Target, an AMIN domain-containing protein from Bdellovibrionota: MRIRANGPSLAIMLVIGLTVTAEANITADKVHTVDTKKTNAYIDDGLFVGGDQAVDDVIVRGVRRAPNPGYERIVIDLEGNRNGEPLAIPRPPFYQVAVTPEEKRIVFTIWGKPKLDFDSRKVVALFKKSKIVKNIQLFPRLDEDTWIMVLELKGSTPVEVFELTNPVRIISDIRTDKVKN

Starting antibody Fv: VH: EVQLVESGGDLVKPGGSLKLSCAASGFTFSKYWMSWVRQTPDKRLEWVATIIGDGSLIYYPDTVKGRFTISRDNAKNTLYLQMSSLKSEDTAMYYCTRKHKHRRRPTGALDYWGQGTSVTVSS VL: NIMMTQSPSSLAVSAGEKVTMNCKSSQSLLAGSSQTNFLAWYQQKPGQSPKLLIYWASTRYSGVPDRFTGSGSGTDFTLTISSVQTEDLAVYYCHQTLDQKKLTFGGGTKLEIK

Modelled complex:
């Protein structure tokens, strides 16, 4: 089939192909190494593993929440720490994110002896507006070397975790259009 | 010196209950994740339970979920395993184990194992 | 769950010989750009509890002799004993440490000394 450059027929053929590939995909993998960009590869029961074992002594600058069409985005902001001063780091420290549908929760475990530097009251207030997160536990459960954050969900739903750099962020996209009570 | 000493292993009948204890010393107990690992008569190692330092998160395999309860008393430096509805398949040497850290980085390995306590489930 | 397979199940060698044993995982144990492989090896001598030999696939635990070498990456790992000594009679286990909450061990390799 020949497509002419000036016709909308070429644009229609390309648009149809692009629109078919935009959906969230739920993978069968139980343990998934985190990507450095959004890939739309979601897990409804399992574990994400990411970060860099060599990264240590980080500061958690914030936990943010933003609604999006079909999902809610949670962002953990991270910085390095050198003698009390902020330092750019290439990646998060080693972390894991457990998605457990039977318990309707997401558990973030972040190693590297993170220090928390954010107003917990402001973060809790942001989550009061959430359509999927029922409760957030921010109180540090430090085993000397770890910080654990728990999101209790209103229902079980697929999650994607990926990380970005410059600045370093751990991003969790929680589907709002696939919730199971 | 780091020490983990298990106790409470016994011969019990199927359907019975038993509580294991592990006394920890020589380290700051509350700062470490702890696990129970059992060794069956065929010498296979099988994970039984994991508990984080403050006791607030706990993990089990399906083989023991609902029958076994791990707990810790950080004031007494003691780890526990409450076992109920015991089956012959639960016959094993039960080890108390500590999660290893290298320069505060998690390795996931188990650097100290107790001597074990023997549990036999038999009619 | 991450499945762990060890081979051979047993072997016998003379003192002074080189020994190699293998561990395979059902998925990669290499985490991110750090090139860290989350695999541990344990030694269990007769009548004793297991002892940690190697973590992160190739890092010797404190007090482990230089004759013990861990190697491999991804899904395929090797424990090598360069010159076996009589006290090395043991069962050797591998353990995936990528999932730090749910533990999975290999079936073991029994080393006998002729």
């Amino acid at each position: 089939m020949r497509i002419r450059a000036n016709g909308p027929s070429l644009a229609i053929m390309l648009v149809i192909g692009l629109t078919v590939t935009a959906e969230a995909n739920i993978t069968a993998d139980k343990v998934h190494t985190v990507d450095t960009k959004k890939t739309n590869a979601y897990i409804d029961d399992g574990l994400f593993v990411g970060g860099d074992q060599a990264v240590d002594d980080v500061i958690v600058r914030g936990v943010r929440r933003a609604p999006n069409p079909g999902y809610e985005r949670i962002v953990i902001d991270l910085e390095g720490n050198r003698n009390g001063e902020p330092l750019a780091i290439p990646r998060p420290p080693f972390y894991q994110v457990a998605v457990t549908p039977e318990e309707k929760r997401i558990v973030f475990t972040i190693w590297g002896k993170p220090k928390l530097d954010f107003d917990s009251r402001k973060v809790v207030a942001l989550f009061k507006k959430s359509k999927i997160v029922k409760n957030i536990q921010l109180f540090p459960r430090l085993d000397e070397d770890t910080w654990i954050m728990v999101l209790e969900l209103k229902g079980s739903t697929p999650v994607e975790v990926f990380e970005l750099t410059n600045p370093v962020r751990i991003i969790s996209d929680i589907r709002t259009d696939k919730v199971k009570n | 010196e780091v020490q983990l000493v298990e106790s409470g292993g016994d011969l019990v009948k199927p359907g019975g209950s038993l509580k294991l204890s592990c006394a920890a010393s020589g380290f700051t107990f509350s700062k470490y994740w702890m696990s129970w690992v059992r060794q069956t008569p065929d010498k296979r190692l099988e994970w039984v339970a994991t508990i984080i330092g403050d006791g607030s998160l706990i993990y089990y395999p399906d083989t023991v979920k609902g029958r076994f309860t791990i707990s810790r008393d950080n004031a007494k430096n003691t780890l526990y395993l409450q076992m109920s509805s015991l089956k012959s398949e639960d016959t094993a040497m039960y080890y108390c184990t500590r999660k290893h850290k290298h320069r505060r980085r998690p390795t996931g390995a188990l650097d100290y194992w107790g001597q074990g306590t023997s549990v036999t489930v038999s009619s | 769950n991450i499945m762990m397979t060890q081979s051979p199940s047993s072997l016998a060698v003379s003192a002074g010989e080189k020994v190699t044993m293998n561990c395979k995982s059902s998925q990669s144990l290499l985490a991110g750009s750090s090139q860290t492989n989350f695999l541990a090896w344990y030694q269990q001598k007769p009548g004793q509890s297991p002892k940690l030999l190697i973590y992160w696939a190739s890092t010797r635990y404190s007090g482990v002799p230089d004759r013990f070498t861990g190697s491999g990456s991804g899904t395929d790992f090797t424990l090598t004993i360069s010159s076996v000594q009589t006290e090395d009679l043991a069962v050797y286990y591998c353990h995936q440490t990528l999932d730090q909450k749910k533990l999975t061990f290999g079936g073991g390799t029994k080393l006998e000394i002729k």

Residues are numbered sequentially along each chain. Those marked VH or VL belong to the antibody, and all others to the target. Every structure and outcome here was computed rather than measured, with changes in binding inferred from how a structure predictor rated each variant's interface.

The site combined strands bearing V31, L47, V49, Q96, T109 and I148 with loops bearing Q53, R91, F94, W111 and the stretch from R141 to D145. At the start, CDR-H2 lay against R141 and I148, CDR-H3 reached Q53, F94, W111 and D145, and the VL loops spanned V31 to T109.

## Trial 1

VH W33A/VL D99N replaced a CDR-H1 tryptophan packed on T109 and a CDR-L3 aspartate resting on L47. The pair was predicted to be advantageous and became the working design. The pose shifted, leaving VH A33 grazing L142 and VL N99 without a steady partner. VH I52 gained L142 and VH D54 formed a backbone hydrogen bond with R141, while VH K101 traded its D145 salt bridge for packing on D143. Removing the bulky ring may have let CDR-H2 settle closer.

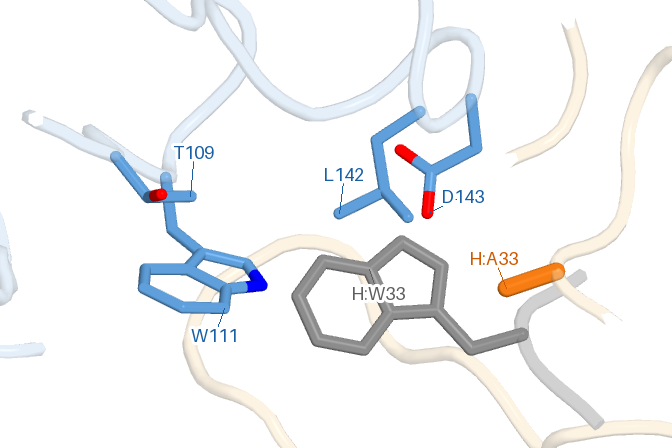
VH W33A near T109, W111 and L142, with the old side chain gray, the new one orange and target residues blue. These views use one predicted model apiece and draw its polar contacts as dashes; only those that persist from model to model count as bonds in the text.

## Trial 2

In VH R104L/VL T36Q, the CDR-H3 arginine had packed on Q53 and formed a salt bridge with D56, while the CDR-L1 threonine had only brushed Q53. Binding was predicted to diminish sharply. No reliable pose emerged, possibly because leucine could not pair with the acidic D56.

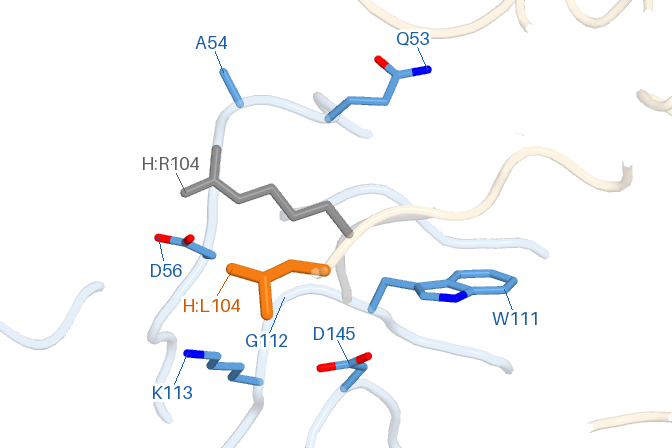
VH R104L beside Q53, D56 and K113.

## Trial 3

VH D54Y/Y59M altered CDR-H2, where the aspartate had packed on P140 and R141 and hydrogen-bonded to the R141 backbone. The tyrosine had lightly touched R105 and V107. This variant was predicted to be very damaging. VH Y54 lay on L142 instead, and VH M59 made no steady contact. Ring packing apparently could not replace the short aspartate's fit against the target backbone.

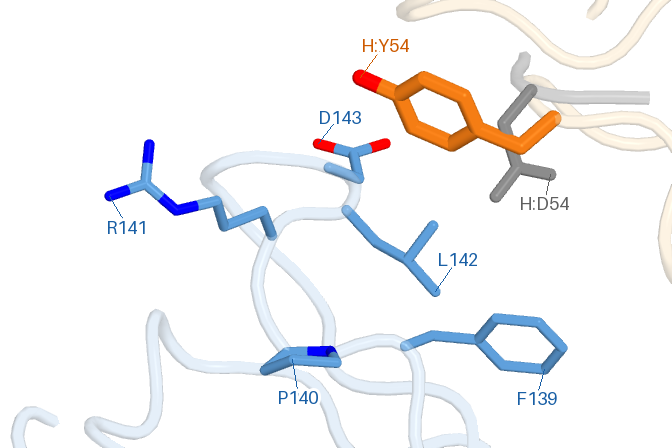
VH D54Y with P140, R141 and L142.

## Trial 4

VH P106D/VL S33R changed a CDR-H3 proline packed on F94 and W111 and a CDR-L1 serine hydrogen-bonded to R91 and the G51 backbone. A severe loss of binding was predicted, and the complex could not be modelled with confidence. Both changes plausibly contributed, as one would put a carboxylate against aromatic rings and the other a positive charge beside R91.

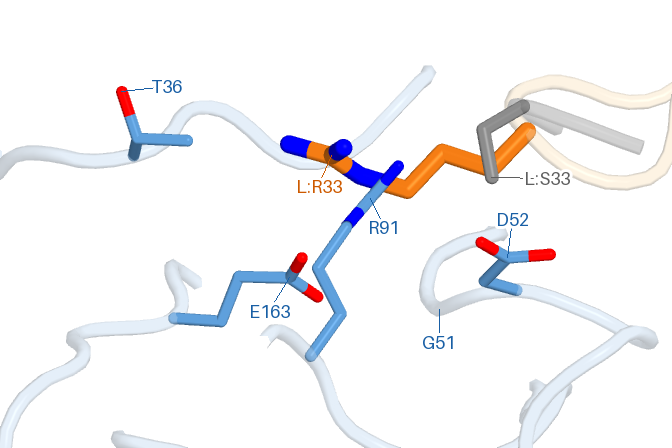
VL S33R, overlaid on the earlier pose, near G51, D52 and R91.

## Trial 5

Next came VH R103G/R104E with VL S33T. VH R103 had formed salt bridges with D56 and D57 and a backbone hydrogen bond with G112, close to the like-charged K113. VH R104 had also paired with D56, and VL S33 had bonded to G51 and R91. The combination was predicted to be highly damaging and gave no dependable pose. Removing both arginines and adding an acid probably left CDR-H3 mismatched with the aspartates.

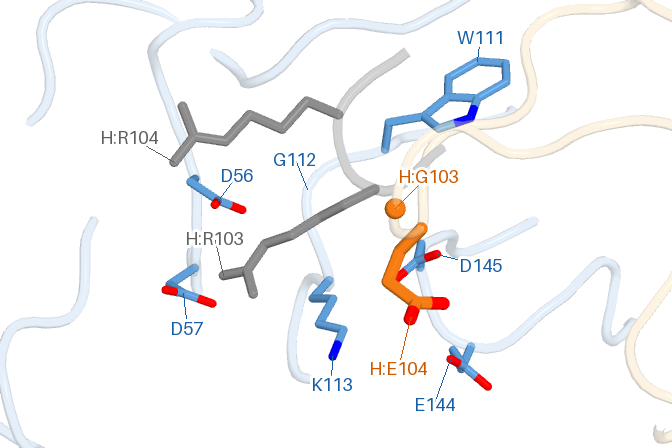
VH R103G/R104E, overlaid on the earlier pose, with D56, D57 and K113.

## Trial 6

VH Y32T/Y59V/R105P replaced two tyrosines, the first grazing L142 and the second R105 and V107. The third residue, in CDR-H3, had hydrogen-bonded to Q53 and packed on Q53 and F94. These mutations were predicted to diminish binding. The threonine and valine remained marginal, and VH P105 kept only the Q53 packing. Proline's inability to donate a hydrogen bond may have mattered, as may the loss of the backbone bond between VH D54 and R141.

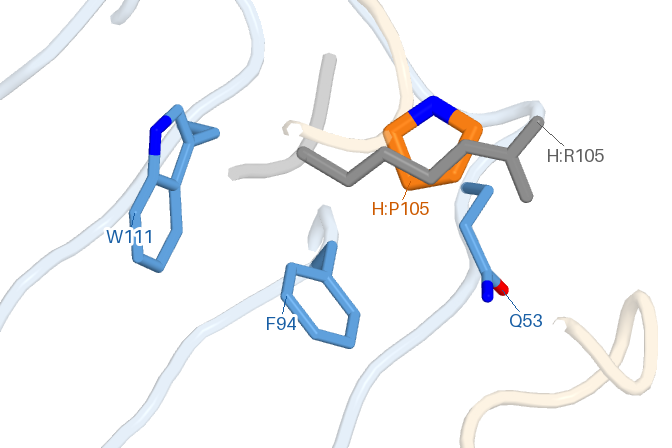
VH R105P alongside Q53, F94 and W111.

## Trial 7

VH D54E/P106S lengthened the acid lying against P140 and R141 and replaced the proline on F94 and W111. The prediction was that binding would diminish greatly, and the pose was uncertain. Glutamate preserved the charge but perhaps not the fit, while serine offered the aromatic rings little nonpolar surface.

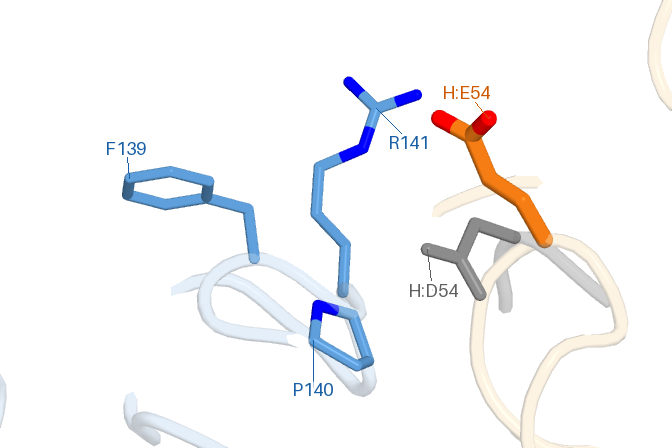
VH D54E, overlaid on the earlier pose, near F139, P140 and R141.

## Trial 8

VH I52M/VL G32F changed the CDR-H2 isoleucine on L142 and a CDR-L1 glycine in faint contact with T33 and V49. Together they were predicted to be strongly damaging. With no trustworthy pose, contacts offered no explanation, although a phenyl ring may have been hard to accommodate in place of glycine.

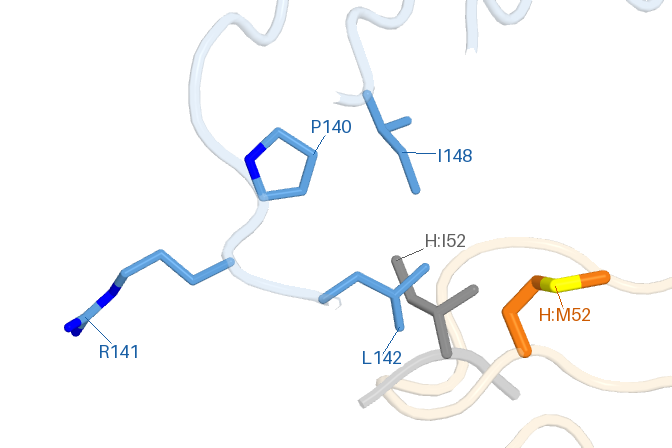
VH I52M among P140, R141, L142 and I148.

## Trial 9

In VH H102R/VL S33G, the CDR-H3 histidine had skimmed W111 and D145, and the serine had bonded to R91 and the G51 backbone. The mutations were predicted to boost binding and were carried into the working design. VH R102 had no steady partner, while VL G33 bonded to G51 backbone to backbone. The serine's bond to R91 was thus dispensable, and glycine may have eased the approach of the two main chains.

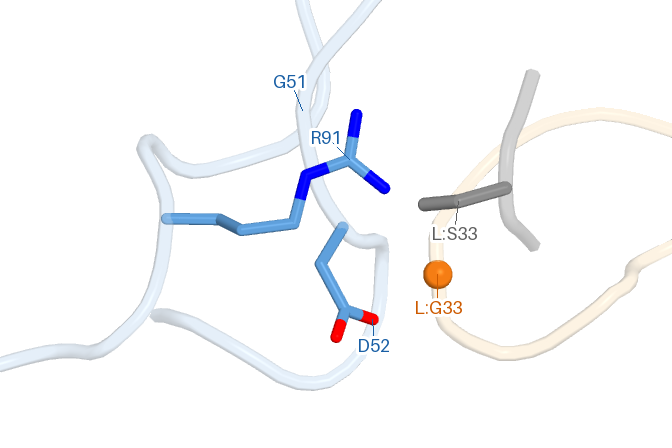
VL S33G with G51, D52 and R91.

## Trial 10

VH R104T/P106E replaced the arginine paired with D56 and the proline on F94 and W111. This pair was predicted to be severely damaging, with no credible pose. CDR-H3 presumably suffered from losing a salt bridge and a nonpolar contact while gaining an acid near acidic target loops.

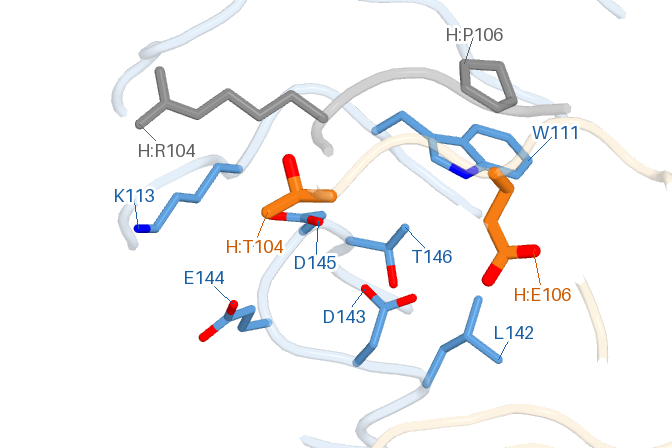
VH R104T/P106E, overlaid on the earlier pose, near W111, K113 and D145.

## Trial 11

VH S56A/VL G32W altered two lightly engaged residues, a CDR-H2 serine near P140 and R141 and the glycine now near G51, Q53 and F94. Predicted binding diminished steeply. VH A56 packed on F139 and VL W32 on T33, but VL G33, S34 and T36 lost hydrogen bonds to G51, D52 and Q53, respectively. The large ring probably dislodged CDR-L1, consistent with the earlier phenylalanine variant.

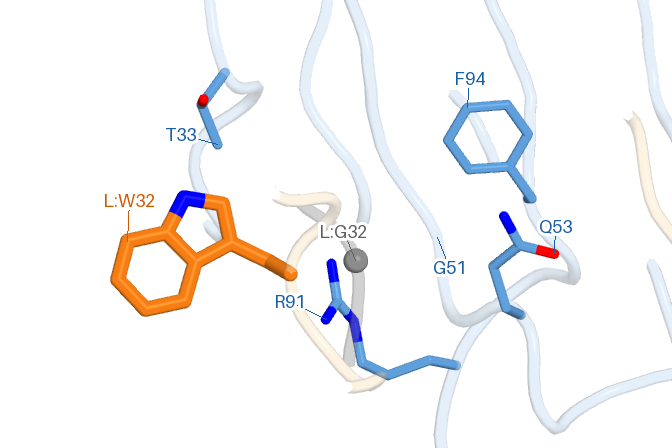
VL G32W near T33, G51, Q53 and F94.

## Trial 12

VH R105K/P106F was combined with VL Q27E. The arginine had grazed Q53 and W111, the proline had packed on F94 and W111, and the CDR-L1 glutamine had hydrogen-bonded to the V31 backbone. The set was predicted to be very damaging. In a shifted pose, VH K105 just reached W111, VH F106 and VL E27 lacked steady contacts, and VH L57 left I148 and V150. Hydrophobicity alone apparently could not substitute for proline's compact shape, and glutamate lacked glutamine's side-chain hydrogen-bond donor.

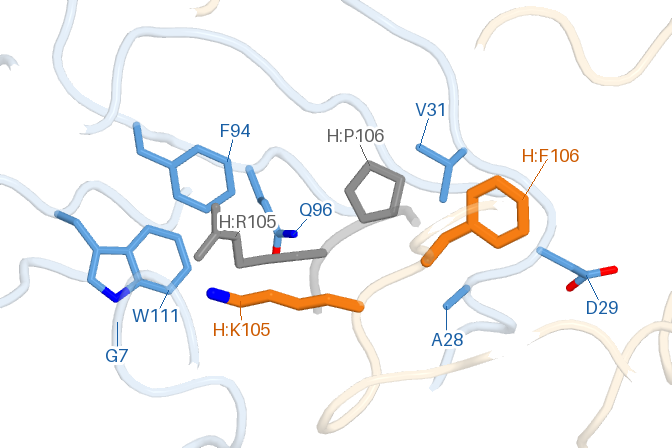
VH R105K/P106F, with the earlier binder overlaid on the variant's pose, near F94, Q96 and W111.

## Trial 13

VH F29L/R103G was tried with VL K101F. The CDR-H1 phenylalanine had no steady target contact, the arginine now lay on D145 near the like-charged K113, and the CDR-L3 lysine packed on A98. This trio was predicted to be advantageous and joined the working design. VH L29 remained uninvolved and VH G103 grazed D145, but VL F101 packed on T109 and L142. VH I52 gained P140 and R141, and VH G53 made a backbone bond with L142. Better nonpolar packing and less repulsion may both have helped. Since VH R103G also appeared in trial 5, that loss more likely arose from its companions or from removing both arginines.

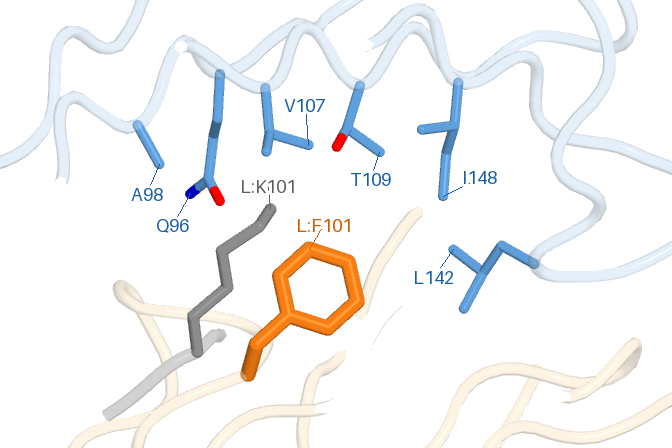
VL K101F among A98, T109 and L142.

## Trial 14

VH Y59E/VL G33N replaced the tyrosine skimming R105 and V107 and the glycine whose backbone bonded to G51 and Q53. The changes were predicted to diminish binding. VH E59 gained a salt bridge with R105 but sat near the acidic E103. VL N33 packed on R91 without the glycine's hydrogen bonds, and VL A31 lost its bond to Q53. These costs seemingly outweighed the new ion pair.

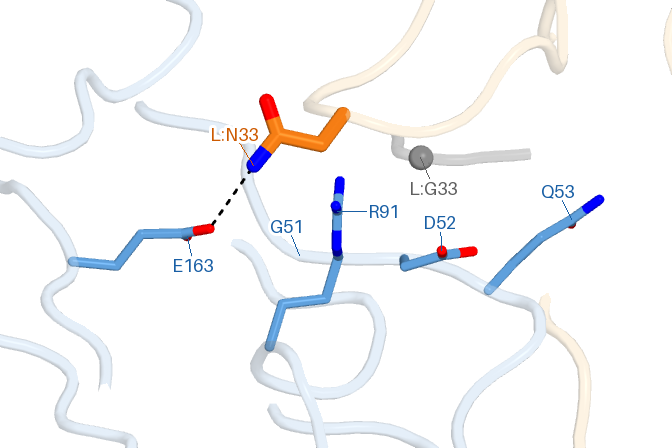
VL G33N beside G51, Q53 and R91.

## Trial 15

In VH I52L/P106G, the isoleucine had packed on P140, R141, L142 and I148, and the proline on F94 and W111. The result was predicted to be highly damaging. VH L52 retained only L142 and I148, and VH G106 scarcely reached W111. Altered branching at one position and a missing ring at the other probably weakened two packing sites at once.

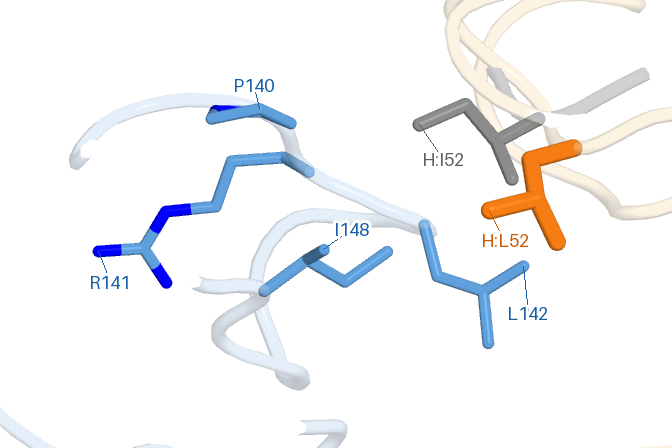
VH I52L with P140, R141, L142 and I148.

## Trial 16

VH S56R/VL N99S changed the serine at the edge of P140 and R141 and the asparagine by then packed on L47. Both together were predicted to be tolerated, leaving binding about the same, and the working design was kept. VH R56 packed on F139, perhaps offsetting the fainter contact of VL S99 with L47 and the loosened hold of VH I52 and D54 on R141.

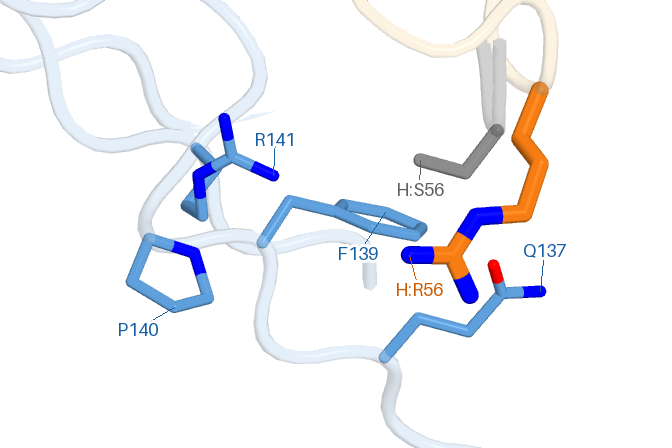
VH S56R near F139, P140 and R141.

## Trial 17

VH I52L/VL G33Y revisited the isoleucine lying against P140 to L142 and I148, and the glycine bonded to G51 and Q53. This pairing was predicted to be damaging. VL Y33 kept the G51 bond and packed on D52 and R91, but lost the Q53 bond. VH L52 merely brushed D143, and VH D54 lost a hydrogen bond to R141, again suggesting that leucine fitted less well than isoleucine.

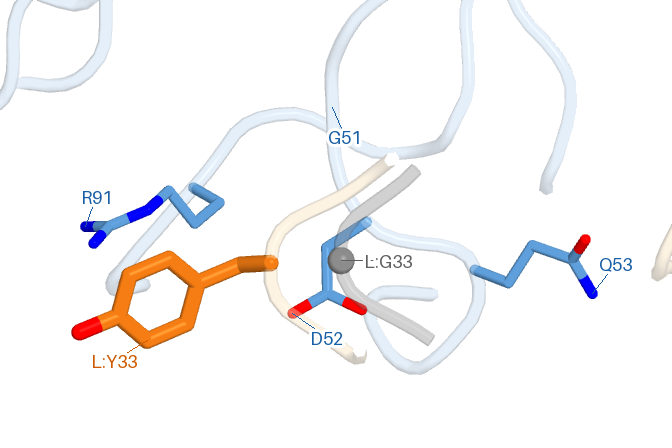
VL G33Y with G51, D52, Q53 and R91.

## The resulting design

The best design, from trial 13, carried VH F29L/W33A/H102R/R103G and VL S33G/D99N/K101F. Its interface was modelled with confidence, and it was predicted to bind far better than the starting Fv.

Final sequence: VH: EVQLVESGGDLVKPGGSLKLSCAASGFTLSKYAMSWVRQTPDKRLEWVATIIGDGSLIYYPDTVKGRFTISRDNAKNTLYLQMSSLKSEDTAMYYCTRKHKRGRRPTGALDYWGQGTSVTVSS VL: NIMMTQSPSSLAVSAGEKVTMNCKSSQSLLAGGSQTNFLAWYQQKPGQSPKLLIYWASTRYSGVPDRFTGSGSGTDFTLTISSVQTEDLAVYYCHQTLNQFKLTFGGGTKLEIK

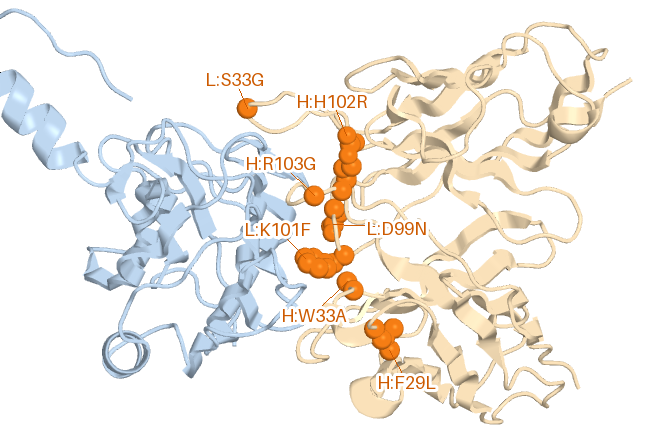
The final complex, with the target pale blue, the binder pale orange and side chains that differ from the start as orange spheres.

## What the predictions favored

Because mutations always came in groups, preferences at single positions remained inferences. Around P140 to L142 and the adjoining strands, the predictions favored close nonpolar packing and backbone hydrogen bonds. This meant a β-branched VH I52, a short VH D54, VH L57 on V107, I148 and V150, and an aromatic VL F101 on T109 and L142, with a small residue at VH 33.

In CDR-H3, they favored a positive VH R104 facing D56 and D57, a hydrogen-bond donor at VH 105 for Q53, and the compact VH P106 on F94 and W111. In CDR-L1, they favored glycines at VL 32 and 33, with the loop hydrogen-bonded along G51 to A54, and the amide of VL Q27 at the V31 backbone.

The changes to avoid were replacing VH I52, D54, R104 or P106, adding acids to CDR-H3, and placing bulky residues at VL 32 or 33. New side-chain contacts did not improve predicted binding in variants that gave up this close fit.